Fitting an antibody to a nonpolar patch among charged residues

A small nonpolar patch surrounded by charges of both signs poses a double problem: a binder must cover the patch while offering each charge a compatible neighbour. An antibody Fv faced such a site on a bacterial ryanodine receptor Ryr domain-containing protein. All structures and outcomes described here were computed, and none was measured.

Target sequence: MDKEILEKLAERVHIRWMEKRLGEGWTFGPQRSDDEKEHPCLVPYEELTEIEKEYDRATARETLEVLDELGYDLVKRIDDKNR

Starting Fv: VH: QVQLVQSGAEVKKPGSSVKVSCKASGYTFTEYLLHWVRQAPGQGLEWIGYINPSEGIIEYNQKFKDKATITADESTNTAYMELSSLRSEDTAVYYCARFDWGLDYWGQGTLVTVSS VL: DIQMTQSPSTLSASVGDRVTITCSASSSVMYLHWYQQKPGKAPKLLIYTADNLASGVPARFSGSGSGTEFTLTISSLQPDDFATYYCHQVDSNGSTFGQGTKVEVK

Computed backbone of the complex, before any changes:
Amino acid sequence: MDKEILEKLAERVHIRWMEKRLGEGWTFGPQRSDDEKEHPCLVPYEELTEIEKEYDRATARETLEVLDELGYDLVKRIDDKNR
Amino acid sequence: QVQLVQSGAEVKKPGSSVKVSCKASGYTFTEYLLHWVRQAPGQGLEWIGYINPSEGIIEYNQKFKDKATITADESTNTAYMELSSLRSEDTAVYYCARFDWGLDYWGQGTLVTVSS
Amino acid sequence: DIQMTQSPSTLSASVGDRVTITCSASSSVMYLHWYQQKPGKAPKLLIYTADNLASGVPARFSGSGSGTEFTLTISSLQPDDFATYYCHQVDSNGSTFGQGTKVEVK
């Protein structure tokens, strides 16, 4: 699997999660606090630690595995600009 | 079939160093974090640190930052952990483990015995 | 740094018993996993992210909890379940295991 694809999907997983948390009134805090609604992962994807990113990568891998089990292949489109 | 195969047991004297290897197969080595965990005889599990093999990014448990050095070699799909200035308290089984939703696959462990 | 305390440290039980093990954290945990370990063997992942059963793990195992309190339950203990169990938290600052709970024959 292309490393670039996995990282892009993982970032989108993080963005969606972050949007949901922010919409629920959560803000950044250096430690998770449910009482204060603070979470250390409420930062851009590139600012996450590797272990934090790995949970997003795991989500992306699981999604791709389901597509494979259903018999779908990923095929990169040919873009005229890249010919 | 994911496998993590570690180097064999070591007997070392205090003050020396040891390098433990962990060879991965059955998966794309660079796509997963690889962790090191130790277990002293009769004791629980203790997290040492991890490496992201593709970027060489490493995190250590603060307790081990001056004890352990974690590296990886992408060309051989092998992670390494070097322990320096060995003491008798460093006697333990050392495990490598792949991270994917927790530590889903573990090496067989490497016993490091430090005795005079 | 988050401290993880398991309770009880040792539990005596019989085949067929319902077994409950708790893991308490000093502050809110982001991710919590459970492992089983038998003597002389590497740990085995049982439960990931509090309540998801790992591949190949029998349905009698379940996990629950959030925040600072987590529970591993074995609905009907089997002979294969006598082992030591560990909780494992992962957060931005690192990773911590509980001290372990030994489940032994009554």
């Amino acid at each position: 699997m292309d490393k670039e694809i996995l990282e892009k999907l993982a970032e989108r997983v993080h963005i969606r999660w972050m949007e949901k948390r922010l919409g629920e009134g959560w803000t950044f805090g250096p430690q998770r606090s449910d009482d204060e609604k603070e979470h250390p992962c409420l930062v851009p994807y590139e600012e996450l630690t590797e272990i934090e990113k790995e949970y997003d990568r795991a989500t992306a891998r699981e999604t791709l595995e389901v597509l494979d089990e259903l018999g779908y292949d990923l095929v990169k489109r040919i873009d005229d600009k890249n010919r | 079939q994911v496998q993590l195969v570690q180097s064999g047991a070591e007997v070392k004297k205090p003050g020396s160093s040891v390098k433990v290897s962990c060879k991965a197969s059955g998966y794309t080595f660079t796509e997963y974090l690889l962790h090191w965990v130790r277990q002293a005889p009769g004791q629980g599990l203790e997290w040492i640190g991890y490496i992201n093999p593709s970027e060489g990014i490493i995190e250590y448990n603060q307790k081990f930052k001056d004890k352990a050095t974690i590296t990886a070699d992408e060309s051989t799909n092998t992670a390494y952990m070097e322990l320096s200035s060995l003491r008798s308290e460093d006697t333990a089984v050392y495990y490598c483990a792949r991270f994917d939703w927790g530590l889903d696959y573990w090496g067989q462990g490497t016993l490091v015995t430090v005795s005079s | 740094d988050i401290q993880m305390t398991q309770s009880p440290s040792t539990l005596s039980a019989s085949v067929g018993d319902r077994v409950t093990i708790t893991c308490s954290a000093s502050s809110s945990v982001m991710y919590l996993h459970w492992y089983q370990q038998k003597p002389g063997k590497a740990p085995k992942l049982l439960i990931y992210t509090a309540d998801n059963l790992a591949s190949g793990v029998p349905a009698r195992f379940s996990g629950s909890g959030s925040g600072t309190e987590f529970t591993l339950t074995i609905s009907s203990l089997q002979p294969d379940d006598f082992a030591t169990y560990y909780c494992h938290q992962v957060d931005s600052n690192g990773s911590t295991f509980g001290q372990g709970t030994k489940v032994e024959v009554k």

Residues are numbered sequentially along each chain. Initially, heavy-chain Leu33, Tyr50 and Phe99 and light-chain Tyr31, His33 and Val90 gathered around target Ile51 and Tyr55. The site also included acidic target residues Glu50, Glu52 and Glu54 and basic Lys3, Arg32 and Arg61. Each variant was compared with the template, the best design up to that point.

Heavy-chain Tyr32Asp and Leu33Val, combined with light-chain Ser92Gln, gave a large predicted loss. In the template, the tyrosine lay against target Arg61, the leucine covered target Glu50, Ile51 and Glu54, and the serine hydrogen-bonded to target Glu52. The variant could not be placed reliably, so the cause remained unresolved.

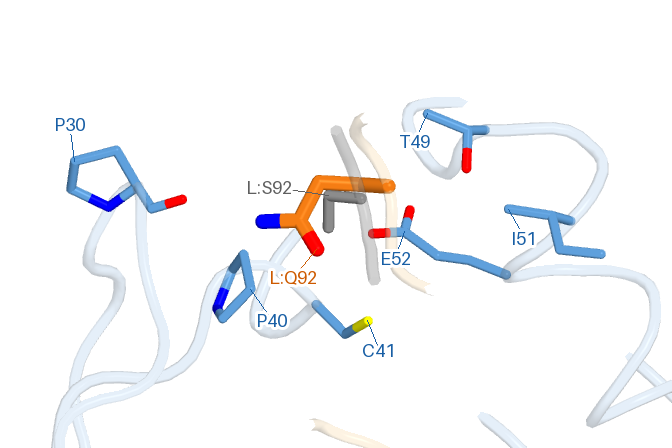
Light-chain Ser92Gln overlaid on the template's pose, with the old side chain gray, the new one orange and target residues, including Pro40, Thr49 and Glu52, blue. Dashes in these pictures mark polar contacts in a single prediction; some don't hold up in repeat predictions, and the text doesn't count them.

Light-chain Met30Asp strengthened the modelled interaction. Methionine had rested against target Arg32, His39, Pro40 and Cys41. Aspartate gave up the last two but formed a salt bridge with Arg32 and a hydrogen bond to His39. This polar pairing apparently outweighed the loss of light-chain Ser92's hydrogen bond to target Glu52, and the variant became the template.

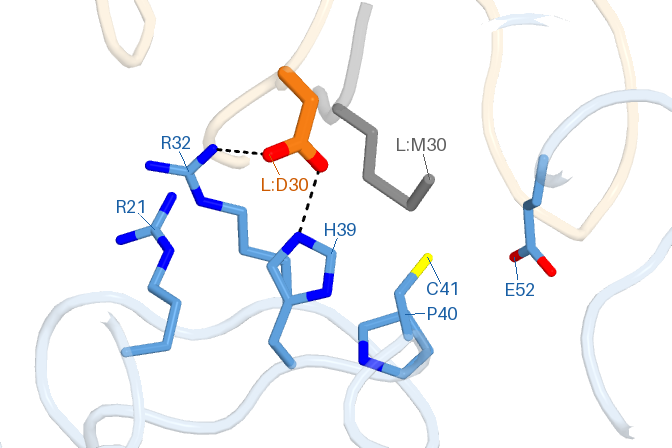
Light-chain Met30Asp with target Arg32, His39, Pro40 and Cys41.

Heavy-chain Tyr32Glu and Phe99Trp with light-chain Val90Phe were expected to reduce affinity sharply. The glutamate paired with target Arg61 but also approached the negative charge of target Glu54. Both enlarged side chains still reached target Ile51 and Tyr55. Repulsion or crowding may have contributed, but the mutations' effects could not be separated.

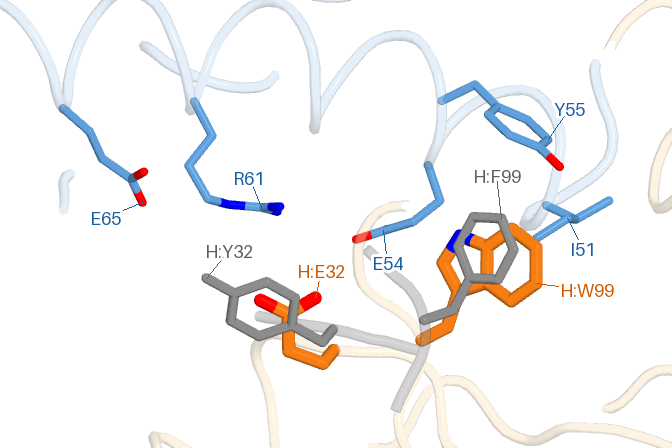
Heavy-chain Phe99Trp and Tyr32Glu with target Ile51, Glu54, Tyr55 and Arg61.

Heavy-chain Ile57Tyr was predicted to be harmful. Either side chain lay against target Glu50, but in the variant heavy-chain Glu55 also sat near that acid, suggesting an indirect electrostatic cost.

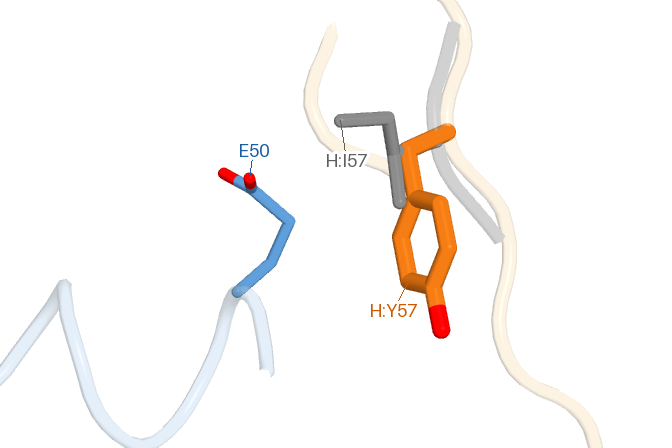
Heavy-chain Ile57Tyr with target Glu50.

With heavy-chain Leu33Ser and Phe99Leu and light-chain Asp30Lys, the modelled interaction became much weaker. No dependable arrangement of the complex emerged. Plausible causes included shrinking the side chains that had covered target Ile51 and Glu54 and reversing the charge opposite target Arg32.

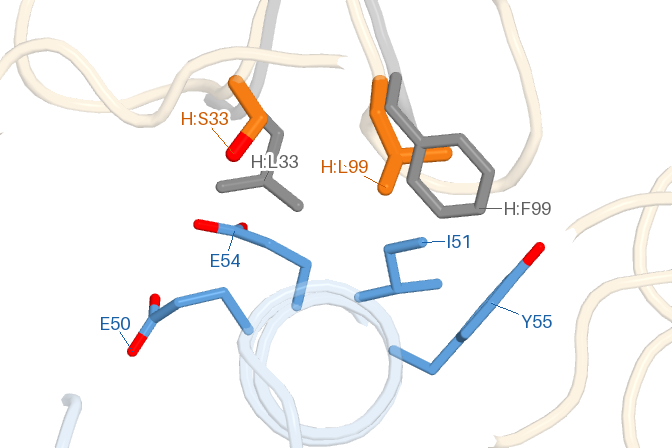
Heavy-chain Phe99Leu and Leu33Ser with target Glu50, Ile51, Glu54 and Tyr55.

Light-chain Asp30Tyr produced a predicted loss. Tyrosine only grazed target Arg32, forfeiting both the salt bridge to it and the hydrogen bond to target His39. This loop region seemed to reward complementary charge more than bulk.

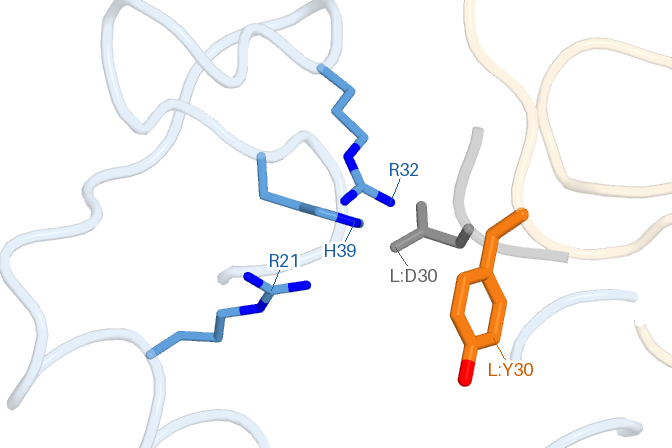
Light-chain Asp30Tyr with target Arg21, Arg32 and His39.

Heavy-chain Ser54Asp was predicted to be harmless but offered no clear gain. Serine had scarcely reached target Lys3, whereas aspartate formed a salt bridge with it. However, heavy-chain Glu55 lost its own bridge to that lysine, so one ion pair probably just replaced another. The template was retained.

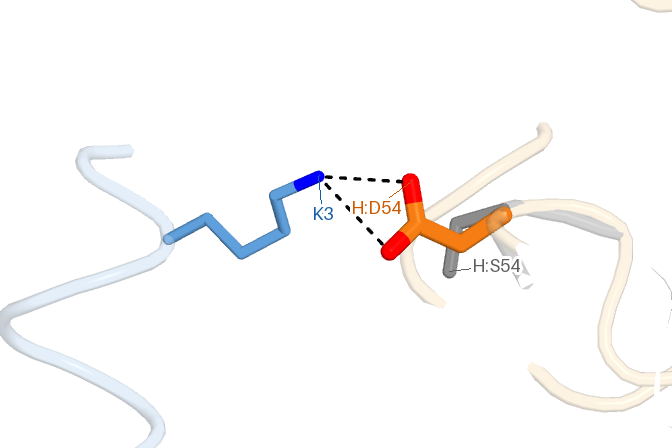
Heavy-chain Ser54Asp with target Lys3.

Heavy-chain Glu31Gly and Phe99Leu, together with light-chain Asn93Asp, weakened the modelled interaction. Glycine preserved the backbone hydrogen bond to target Arg61, and aspartate added only a glancing contact with target Gln31. Leucine kept phenylalanine's contact with target Glu54 but lost those with Ile51 and Tyr55, a likely cost that this combination did not isolate.

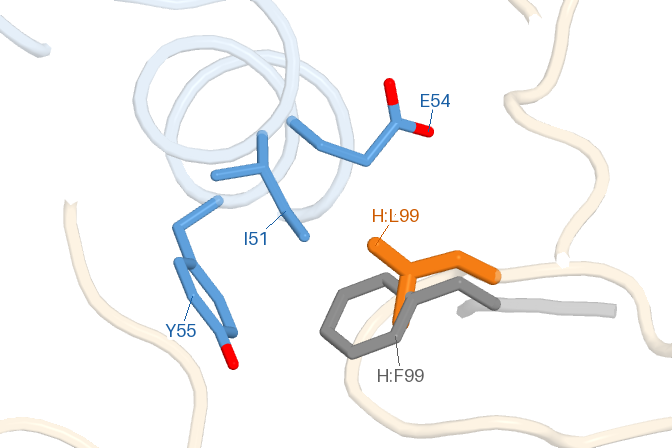
Heavy-chain Phe99Leu with target Ile51, Glu54 and Tyr55.

Light-chain Ser92Lys left predicted affinity essentially unchanged and was not kept. Serine had brushed target Pro40, Thr49 and Glu52. Lysine lay along Pro40 and Glu52 and hydrogen-bonded to the backbone of target Pro30. The contacts did not explain why these additions brought no benefit.

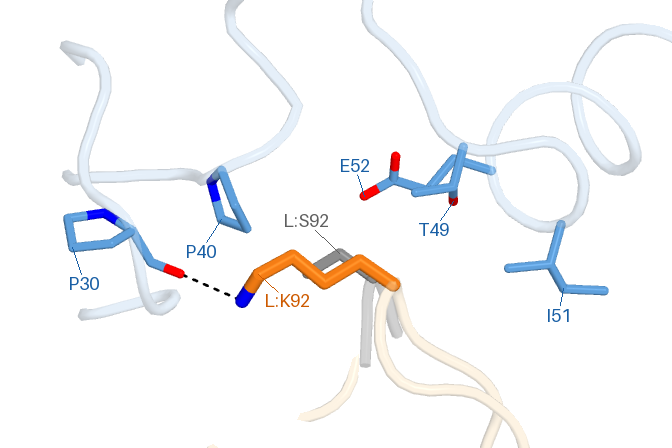
Light-chain Ser92Lys with target Pro30, Pro40, Thr49 and Glu52.

Heavy-chain Phe99Leu alone was expected to reduce affinity. Leucine still met target Ile51 and Glu54 but no longer reached Tyr55, and light-chain His33 lost both its hydrogen bond and its packing with that tyrosine. The phenyl ring may therefore have held target Tyr55 where both chains could engage it.

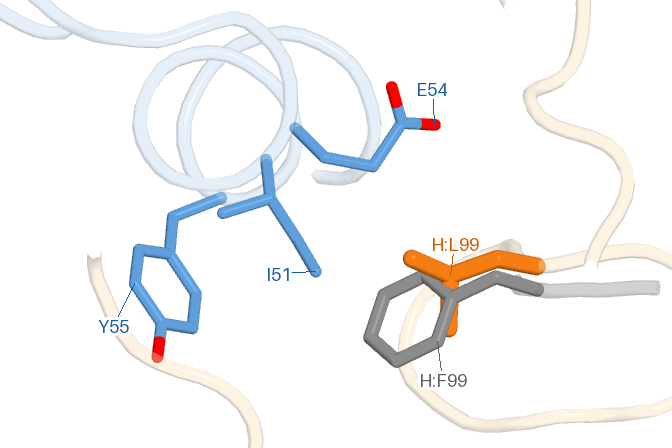
Heavy-chain Phe99Leu with target Ile51, Glu54 and Tyr55.

Heavy-chain Trp101His brought a predicted gain. Tryptophan had spread across target Tyr55, Ala58 and Thr59. Histidine stayed against Ala58 and hydrogen-bonded to its backbone and to target Glu62, suggesting that a smaller polar ring suited this stretch of helix. Light-chain Val90 also exchanged packing on target Tyr55 for a backbone hydrogen bond. The histidine joined light-chain Asp30 in the template.

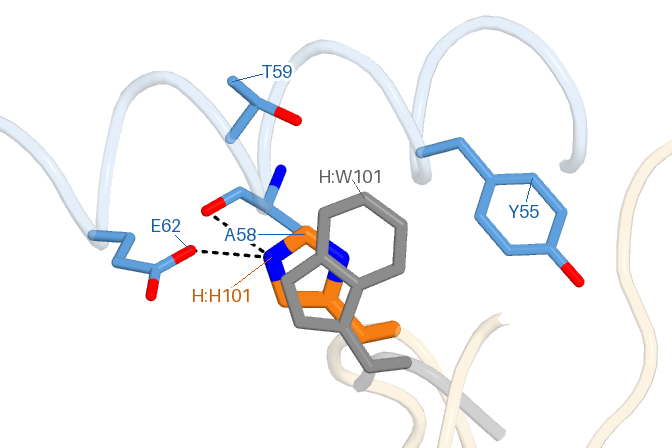
Heavy-chain Trp101His with target Tyr55, Ala58, Thr59 and Glu62.

After heavy-chain Tyr50Met, the modelled interaction grew weaker. Methionine preserved contact with target Glu50 and Ile51 but could not donate tyrosine's hydrogen bond to the Ile51 backbone. Heavy-chain Phe99 also lost touch with that isoleucine, and new contacts elsewhere apparently failed to compensate.

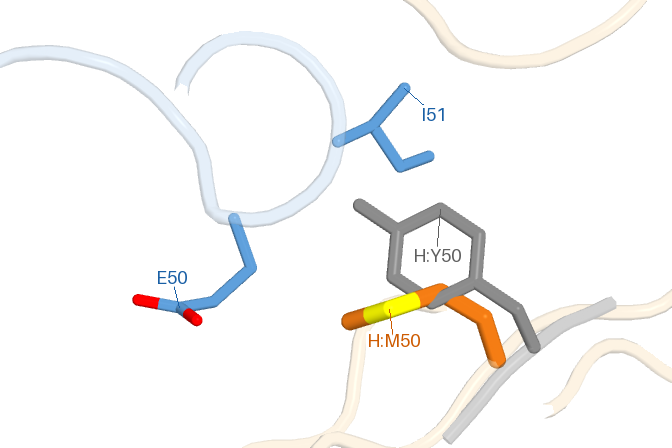
Heavy-chain Tyr50Met with target Glu50 and Ile51.

Heavy-chain Glu31Asp and Phe99Tyr with light-chain Asp30Asn were predicted to be very harmful. The variant's position on the target was uncertain, leaving only chemical inference. Asparagine lacked the charge that had paired with target Arg21 and Arg32 in this template, while tyrosine added a hydroxyl to a ring that had covered the nonpolar patch.

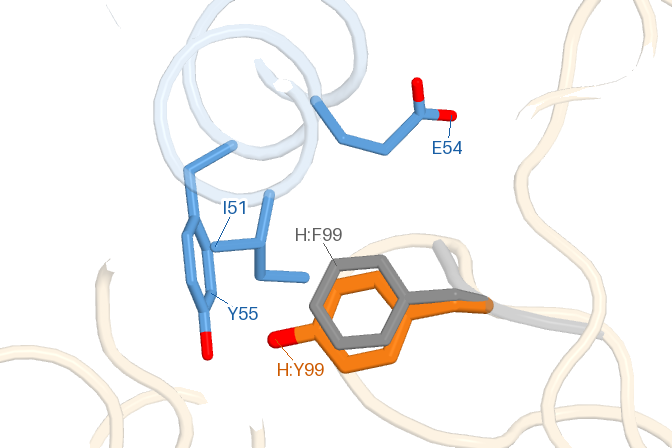
Heavy-chain Phe99Tyr overlaid on the template's pose, with target Ile51, Glu54 and Tyr55.

Heavy-chain Tyr50Ile and Asp100Phe plus light-chain Asp30Trp led to a large predicted loss. Isoleucine hardly reached target Glu50 and Ile51 and lacked tyrosine's hydrogen bond. Phenylalanine rested against target Ala58 and Arg61, and tryptophan against target Arg32 and His39, but both aspartates' salt bridges were gone. Aromatic contact seemed a poor substitute, although no single mutation could be blamed.

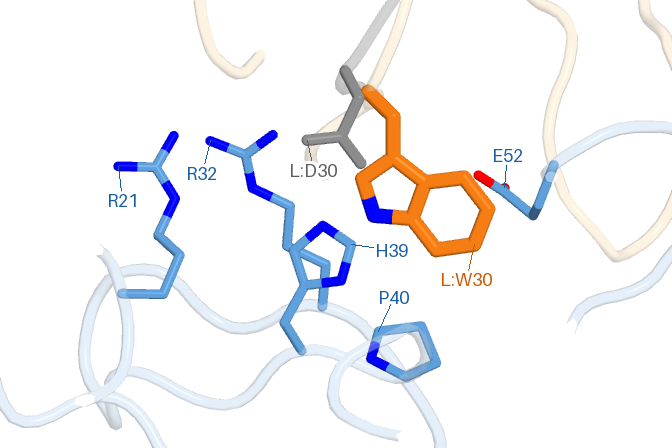
Light-chain Asp30Trp with target Arg21, Arg32 and His39.

Heavy-chain Glu31Asp and Ser54Asp with light-chain Val90Leu were expected to enhance affinity. Both aspartates formed salt bridges with target Lys3, replacing the serine's hydrogen bond and the bridge from heavy-chain Glu55. Heavy-chain Asp31 kept the backbone hydrogen bond to target Arg61, and leucine kept valine's contacts with target Ile51 and Tyr55. Light-chain Asp91 also no longer sat close to target Glu52. Improved charge pairing was a plausible explanation, but the credit belonged to the combination, which was carried forward.

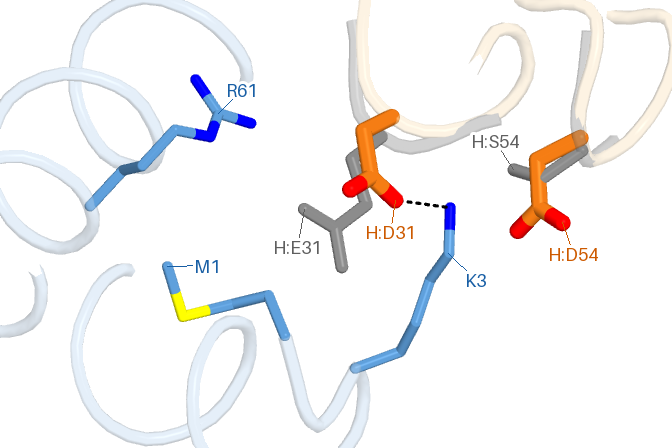
Heavy-chain Glu31Asp and Ser54Asp with target Met1, Lys3 and Arg61.

The best design overall thus carried heavy-chain Glu31Asp, Ser54Asp and Trp101His and light-chain Met30Asp and Val90Leu. Its interface was modelled with confidence and represented a large predicted gain over the starting Fv.

Final Fv: VH: QVQLVQSGAEVKKPGSSVKVSCKASGYTFTDYLLHWVRQAPGQGLEWIGYINPDEGIIEYNQKFKDKATITADESTNTAYMELSSLRSEDTAVYYCARFDHGLDYWGQGTLVTVSS VL: DIQMTQSPSTLSASVGDRVTITCSASSSVDYLHWYQQKPGKAPKLLIYTADNLASGVPARFSGSGSGTEFTLTISSLQPDDFATYYCHQLDSNGSTFGQGTKVEVK

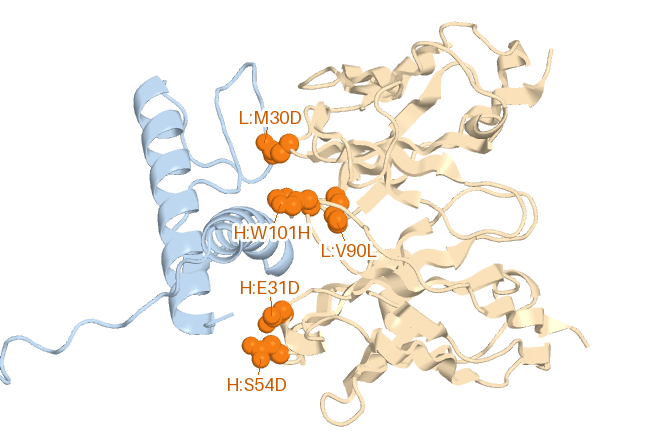
The final complex, with the target pale blue, the binder pale orange and side chains that differ from the start as orange spheres.

At the centre of this site, the predictions favored keeping heavy-chain Phe99 against target Ile51 and Tyr55 and heavy-chain Tyr50 hydrogen-bonded to the Ile51 backbone, supported by heavy-chain Leu33 and light-chain Tyr31, His33 and Leu90. Around it, they favored short acids opposite target bases: light-chain Asp30 at Arg32, heavy-chain Asp100 at Arg61 and, as part of a combination, heavy-chain Asp31 and Asp54 at Lys3. Beside target Ala58, heavy-chain position 101 fared better with a small hydrogen-bonding ring. The predictions argued against replacing heavy-chain Phe99 or Tyr50, removing the negative charge at light-chain position 30 and, more tentatively, bringing binder acids close to target Glu50 or Glu54.